The target is bacterial thioredoxin.

Target sequence: MAQPFAVTTETFENEVLKSDVPVLVDFWASWCAPCRQVAPVMDEIAAEYDGAVKVAKVDVDAESALAGHFGISSIPTIALFEPGEQPKAVVGALPKEMVESAFELDRFSKK

Starting minibinder: MSIEEAKKLALKKHRELKEKLPDFDAILEFDEEDGPLHFTVYVEYKGIELSAHGRKNGVEKFYEQLSNQLLEIKKKYQ

Predicted structure:
């Protein structure tokens, strides 16, 4: 069953930007209580959209240059990277249904 | 910016948020357990709950992003 996977500054281009499927990226930090609150939501999405949408995690403390590049000023920030599209982002820990709605994930098949 | 200046700015921005979006129940909490000033904002609207964490040096951008997102939520869940 698919799970969120860690992405670093070195792997971001190949694993997110060059991905053949959309990638939902969770920008988080271990000290961030809302980030811990949304983590189970991201786990559920990774499992339910296996094969259609990937879920990546970026630790903003470990990958500060990457977080700075994307102008991350609040966490969690959840961003969807689709092939050929500009990324879209939401901030904050949200219910699963809100995350799915914000990114219109119903466009993609659930497993 | 000093910790006190950052707290004052966050309180100001929080009041502005509540004036702009009065239908949202928003609570600002400062986290003073650790070194740099951190804060968390909790929002409730029609049963929808959101929370986000911000830092001293990003207060204005934090509230700008949050405000834009809450406006989108309002449009969608009128």
């Amino acid at each position: 069953m698919a799970q969120p996977f860690a992405v670093t500054t070195e792997t971001f281009e190949n694993e997110v930007l060059k991905s053949d499927v959309p990638v939902l990226v969770d920008f988080w930090a271990s000290w961030c209580a809302p980030c811990r609150q949304v983590a189970p939501v991201m786990d559920e999405i990774a499992a339910e959209y296996d094969g259609a949408v990937k879920v990546a995690k970026v630790d903003v403390d470990a990958e500060s240059a990457l977080a700075g590049h994307f102008g991350i000023s609040s966490i969690p920030t959840i961003a969807l990277f689709e092939p050929g599209e500009q990324p879209k982002a939401v901030v904050g820990a949200l219910p699963k249904e809100m995350v799915e709605s914000a990114f219109e994930l119903d466009r993609f098949s659930k497993k | 910016m000093s910790i006190e200046e950052a707290k004052k700015l966050a309180l100001k921005k929080h009041r502005e948020l509540k004036e702009k979006l009065p239908d949202f129940d928003a609570i600002l909490e400062f986290d003073e357990e650790d070194g740099p000033l951190h804060f968390t904002v909790y929002v409730e609207y029609k049963g929808i709950e959101l929370s986000a964490h911000g830092r001293k040096n990003g207060v204005e951008k934090f509230y700008e992003q949050l405000s834009n997102q809450l406006l989108e939520i309002k449009k969608k869940y009128q």

All structures and changes in binding described here come from a computer model, and none is measured in the lab.

## Mutant 1

What does K76->Y, in the binder's second helix, do to the starting design?

Prediction: It becomes less likely to bind. Binder K76 hydrogen-bonds to the backbone and side chain of target S101, whereas tyrosine only grazes target M98, S101 and A102. Binder Y77 also loses its contact with M98, and these losses together may explain the decline. The starting design remains the template, the best design so far and the basis for the next swap.

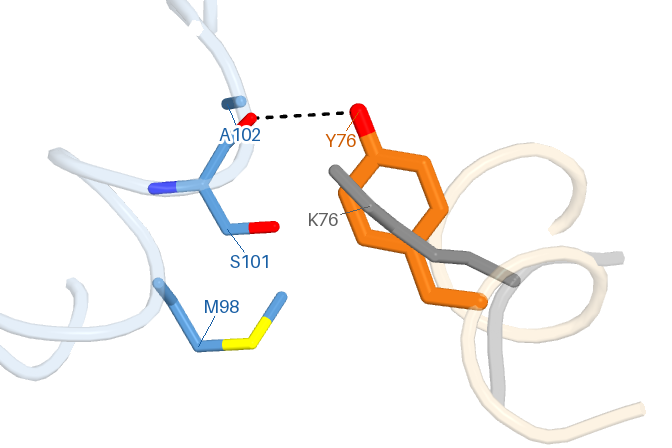
K76->Y near target M98, S101 and A102, with the old side chain gray, the new one orange and target residues blue. Only one of the repeated predictions is pictured each time, with dashes for its possible hydrogen bonds; the description keeps to bonds found in a majority of the models.

## Mutant 2

How does G54->H, in the binder's third strand, fare?

Prediction: Binding is about as likely as before. Either residue just brushes target S73. Next door, binder R55 trades target W31 and D61 for V60 and the backbone of I72 and S73, while binder K61 slips off S73. Gains and losses may cancel, and the template stays.

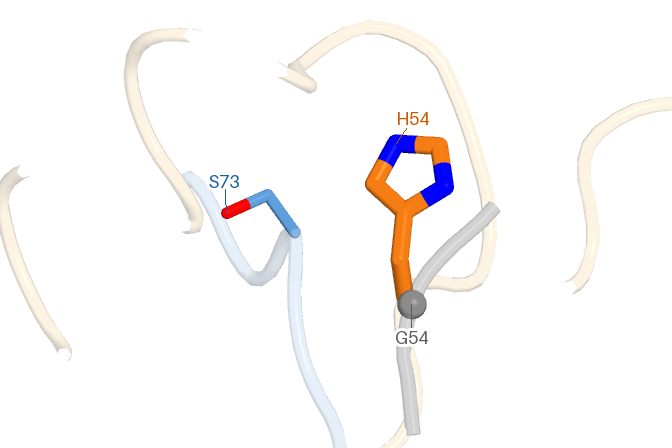
G54->H beside target S73.

## Mutant 3

What follows from Q69->W in the second helix?

Prediction: The mutant is far less likely to bind. Binder Q69 rests against target V90 and V91 and hydrogen-bonds to the V91 backbone. With tryptophan, the model cannot place the binder reliably. The bulky ring plausibly fails to fit where a slim amide reaches the target backbone. Glutamine stays.

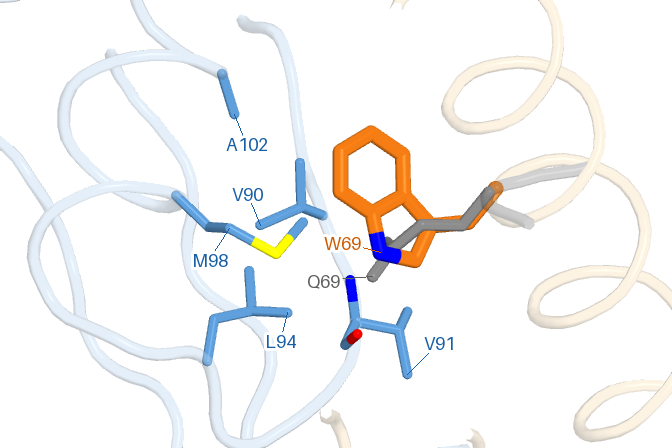
Q69->W with target V90, V91, L94, M98 and A102.

## Mutant 4

What about A52->Y + Q65->S, in the third strand and second helix?

Prediction: Binding becomes much less likely, and the pair is dropped. Binder A52 lightly touches target P34, I75 and G92, while binder Q65 hydrogen-bonds to target S73 and leans on V91. The mutant yields no trustworthy complex. Tyrosine may crowd the interface, or serine may fall short of its partners, but neither swap is tested alone.

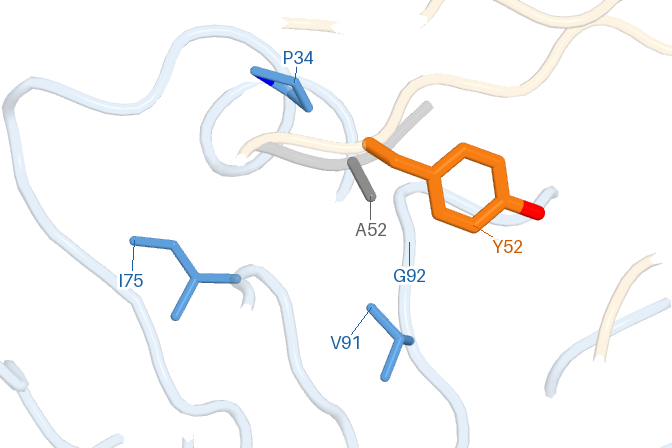
A52->Y among target P34, I75, V91 and G92.

## Mutant 5

How does the model judge R55->M in the third strand?

Prediction: This mutant is more likely to bind. Arginine lies against target W31 and forms a salt bridge with D61. Methionine instead meets hydrophobic target I75, and its backbone hydrogen-bonds to that of S73. Binder H53 also gains contact with target C32. Closer strand pairing and nonpolar packing may outweigh the lost salt bridge here. The swap enters the template.

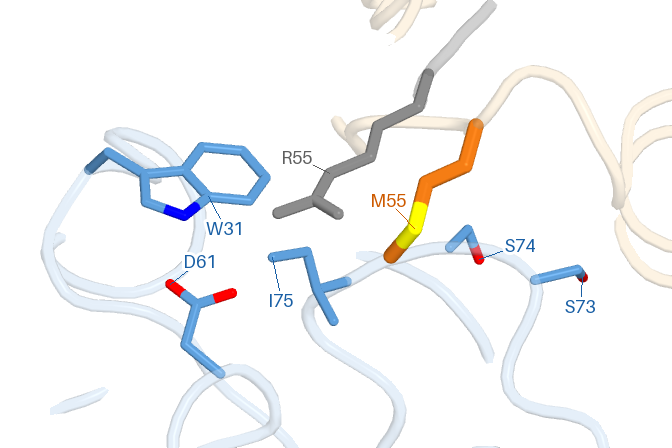
R55->M with target W31, D61, S73, S74 and I75.

## Mutant 6

What comes of H38->S in the second strand?

Prediction: The likelihood of binding hardly moves. Binder H38 sits against target W31, while the shorter serine finds no lasting partner. That ring contact therefore seems dispensable, although the template keeps histidine.

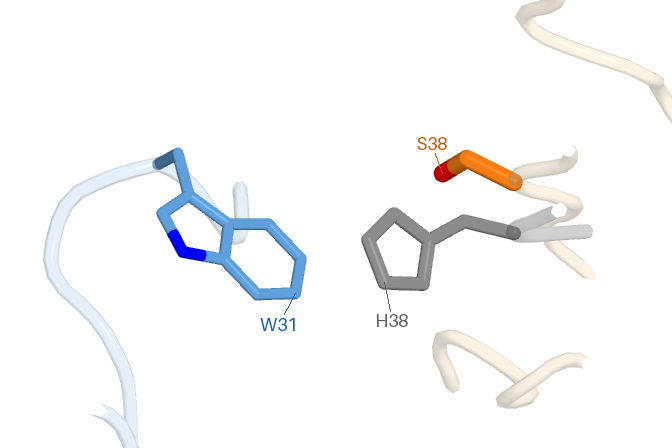
H38->S beside target W31.

## Mutant 7

How does G58->Q + Q69->I, in a loop and the second helix, turn out?

Prediction: It is far less likely to bind, so neither swap is kept. Binder G58 only skims target S73, while binder Q69 contacts target V90 and hydrogen-bonds to the V91 backbone. The mutant's placement is too uncertain to read. Isoleucine's side chain cannot make that hydrogen bond, which fits the earlier tryptophan result, but losing a flexible loop glycine could also matter.

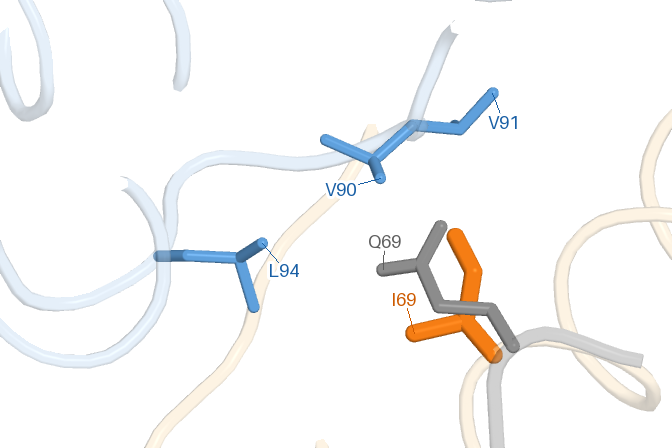
Q69->I near target V90, V91 and L94.

## Mutant 8

What is the effect of I73->K in the second helix?

Prediction: Binding is much less likely. Binder I73 nestles against target M98, which lysine scarcely reaches. A charged group is probably a poor match for this nonpolar spot. The template retains isoleucine.

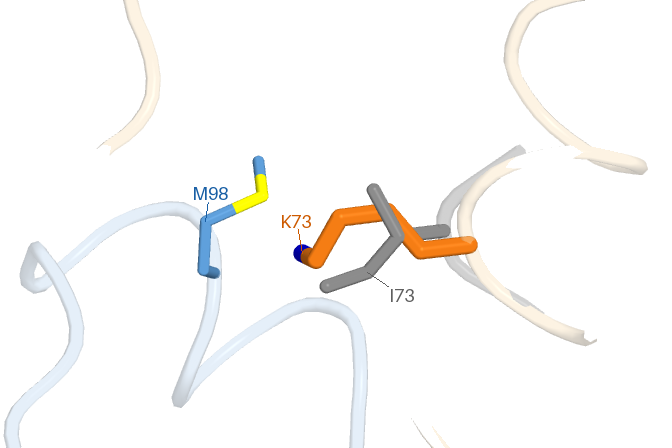
I73->K beside target M98.

## Mutant 9

And Y77->L, near the end of the same helix?

Prediction: The design becomes more likely to bind and is the new template. Binder Y77 touches target M98, whereas leucine has no persistent target contact. Elsewhere, binder I48 picks up target P95. The benefit may be indirect, since the contacts at position 77 do not explain it.

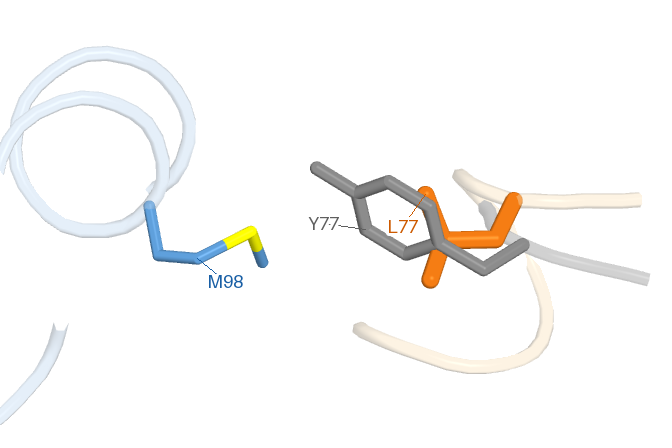
Y77->L near target M98.

## Mutant 10

Where does H53->S, in the third strand, lead?

Prediction: The mutant is far more likely to bind. Like histidine, serine contacts target W31 and pairs backbone to backbone with I75, and it also touches C32. Binder T40 now meets target P34, and binder Q65 hydrogen-bonds to the target G71 backbone. Binder M55 leaves target S73 and I75 for W31. A small side chain may let the surrounding surfaces settle together. Serine is carried forward.

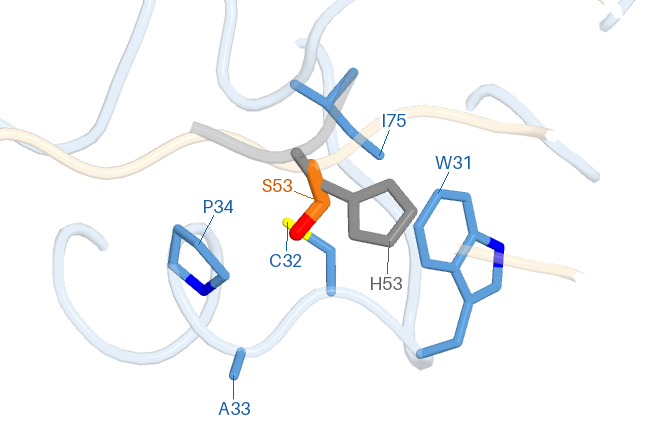
H53->S with target W31, C32, A33, P34 and I75.

## Mutant 11

What happens with S51->Y on the same strand?

Prediction: Binding becomes less likely. Both residues contact target P34 and pair with the backbone of A93. Serine, however, hydrogen-bonds to target Q37, while tyrosine merely lies against it. A hydroxyl held close to the strand seems to suit that amide better, and serine stays.

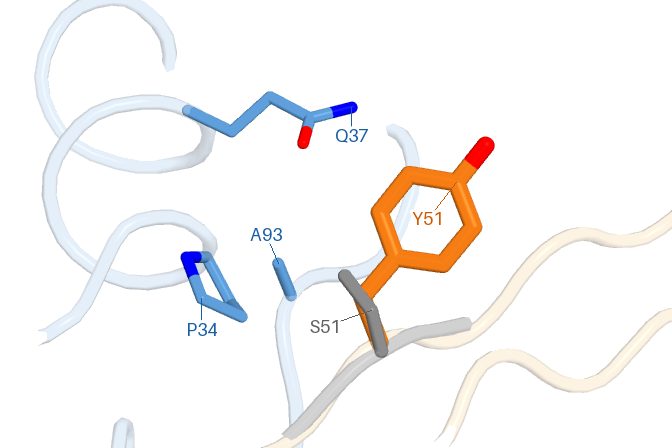
S51->Y near target P34, Q37 and A93.

## Mutant 12

How does P36->H + M55->K, in the second and third strands, compare with the template?

Prediction: It is more likely to bind, and both swaps are adopted. Binder position 36 makes no stable target contact either way. K55 keeps methionine's contact with target W31 and adds a salt bridge to D61, as suits a hydrocarbon chain with a positive tip. That may help, but arginine made this bridge too and lost to methionine in an earlier template. Replacing a strand proline could also contribute, so the credit cannot be assigned.

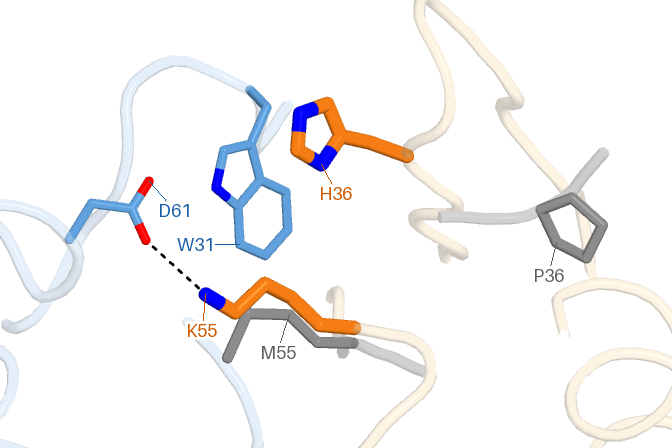
P36->H + M55->K with target W31 and D61.

## Mutant 13

What does H38->R do in the second strand?

Prediction: The mutant is about equally likely to bind. Arginine lies against target W31 just as histidine does. Together with the serine result, this suggests a tolerant position. The template is unchanged.

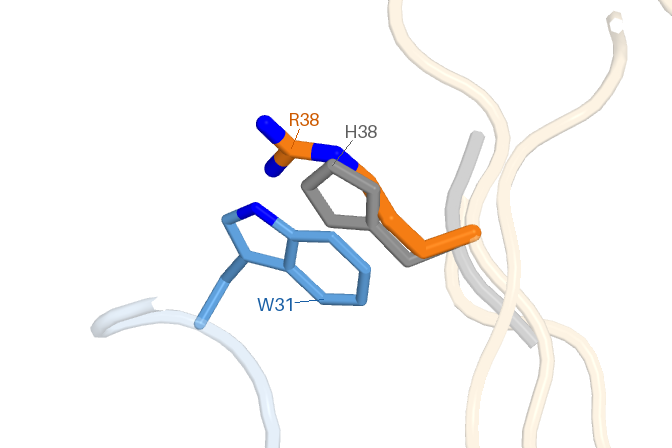
H38->R beside target W31.

## Mutant 14

How about E49->Q in the third strand?

Prediction: Binding is neither clearly more nor less likely. Both side chains only graze target A93, L94 and P95, so the negative charge appears to matter little. Glutamate remains.

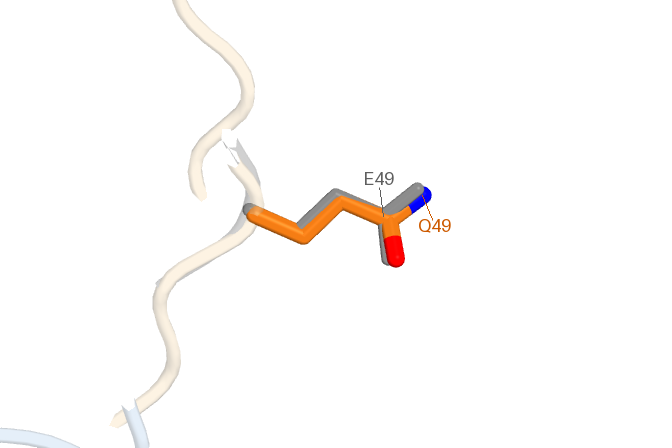
E49->Q, with no target residue close enough to be drawn.

## Mutant 15

What results from K61->Y + Q65->R, both in the second helix?

Prediction: The pair makes binding less likely and is set aside. Binder position 61 contacts target S73 with either residue. Binder Q65 hydrogen-bonds to the backbone of target G71, S73 and S74 and to the S74 side chain, while arginine gives all this up and rests on V91. Losing that network is the likelier cause, though the swaps are not separated.

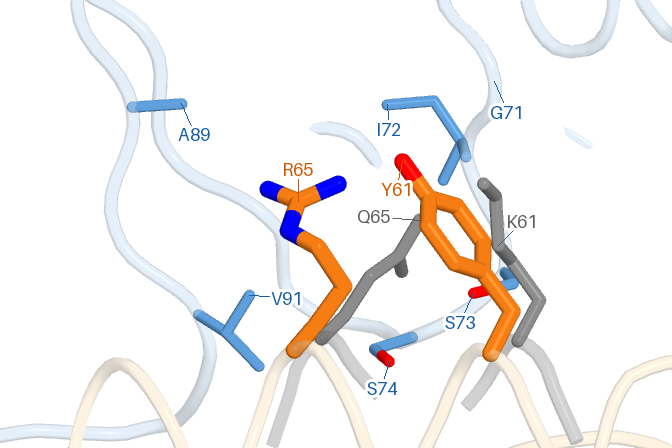
K61->Y + Q65->R near target G71, I72, S73, S74, A89 and V91.

## Mutant 16

How does the design respond to S53->L in the third strand?

Prediction: It is far less likely to bind. Leucine keeps serine's contacts and adds packing against target P34 and I75. Binder I48 gains target P95, but binder L50 loses target G92. Binder Q65 exchanges hydrogen bonds to the backbone of target G71 and S73 for bonding to the S73 side chain. As with histidine, bulk here seems to disturb the fit elsewhere. Serine is retained.

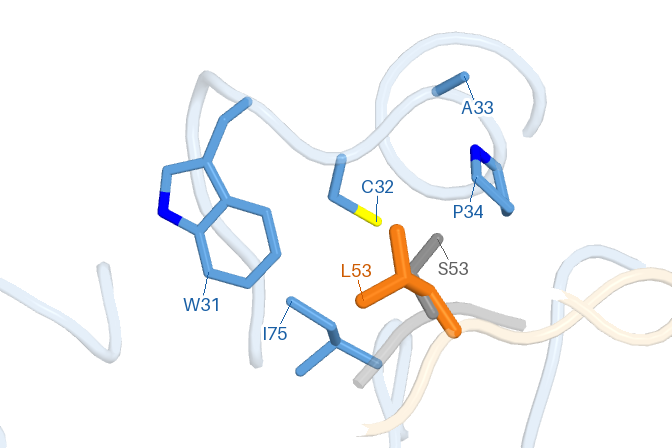
S53->L among target W31, C32, A33, P34 and I75.

## Mutant 17

What does G58->S + L77->Y, in a loop and the second helix, bring?

Prediction: The chance of binding stays roughly level, and the template stands. Serine brushes target S73 as glycine does. Binder Y77 regains target M98, while binder K61 loses S73. These contacts do not explain why leucine's earlier advantage fails to show here.

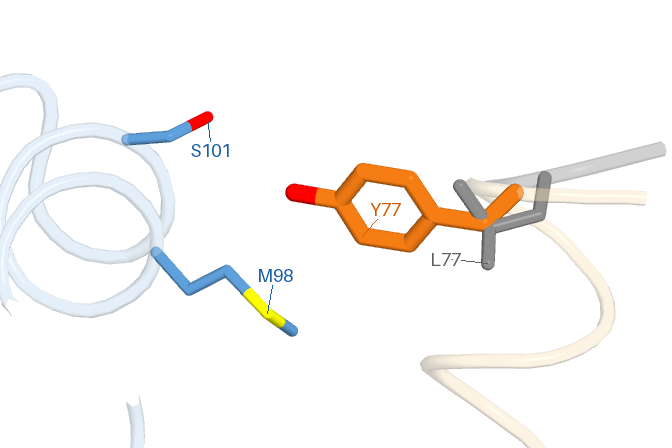
L77->Y near target M98 and S101.

## What the predictions favor

The best design overall is mutant 12: MSIEEAKKLALKKHRELKEKLPDFDAILEFDEEDGHLHFTVYVEYKGIELSASGKKNGVEKFYEQLSNQLLEIKKKLQ

It differs from the start by P36->H + H53->S + R55->K + Y77->L. By the model, it is far more likely to bind, and its interface is confidently predicted.

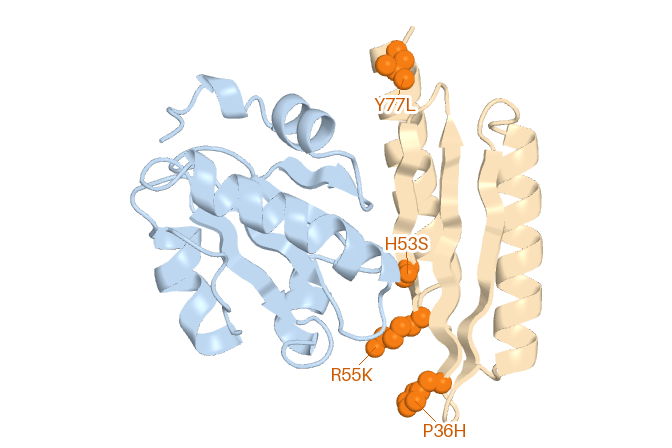
The final complex, with the target pale blue, the binder pale orange and side chains that differ from the start as orange spheres.

The predictions favor a binder strand that pairs with the backbone of target I75 and A93, with small side chains at binder positions 53 and 51. Serine does best among those tried, fitting beside target W31 and C32 at 53 and hydrogen-bonding to target Q37 at 51. Binder K55 spans target W31 and D61, although a positive charge there is not always preferred.

Along the binder's helix, the model favors glutamines at 65 and 69, whose amides reach the target's G71 to S74 loop and V91 backbone. Hydrophobic binder I73 suits target M98. Binder I48, L50 and F62 supply further packing but are untested, while positions 38 and 49 tolerate the swaps tried.

The predictions argue against bulk at binder positions 51 and 53, lysine at 73, tyrosine in place of the hydrogen-bonding K76, and replacing Q69 or, less certainly, Q65. Extra packing appears to be a poor trade when it costs well-placed hydrogen bonds.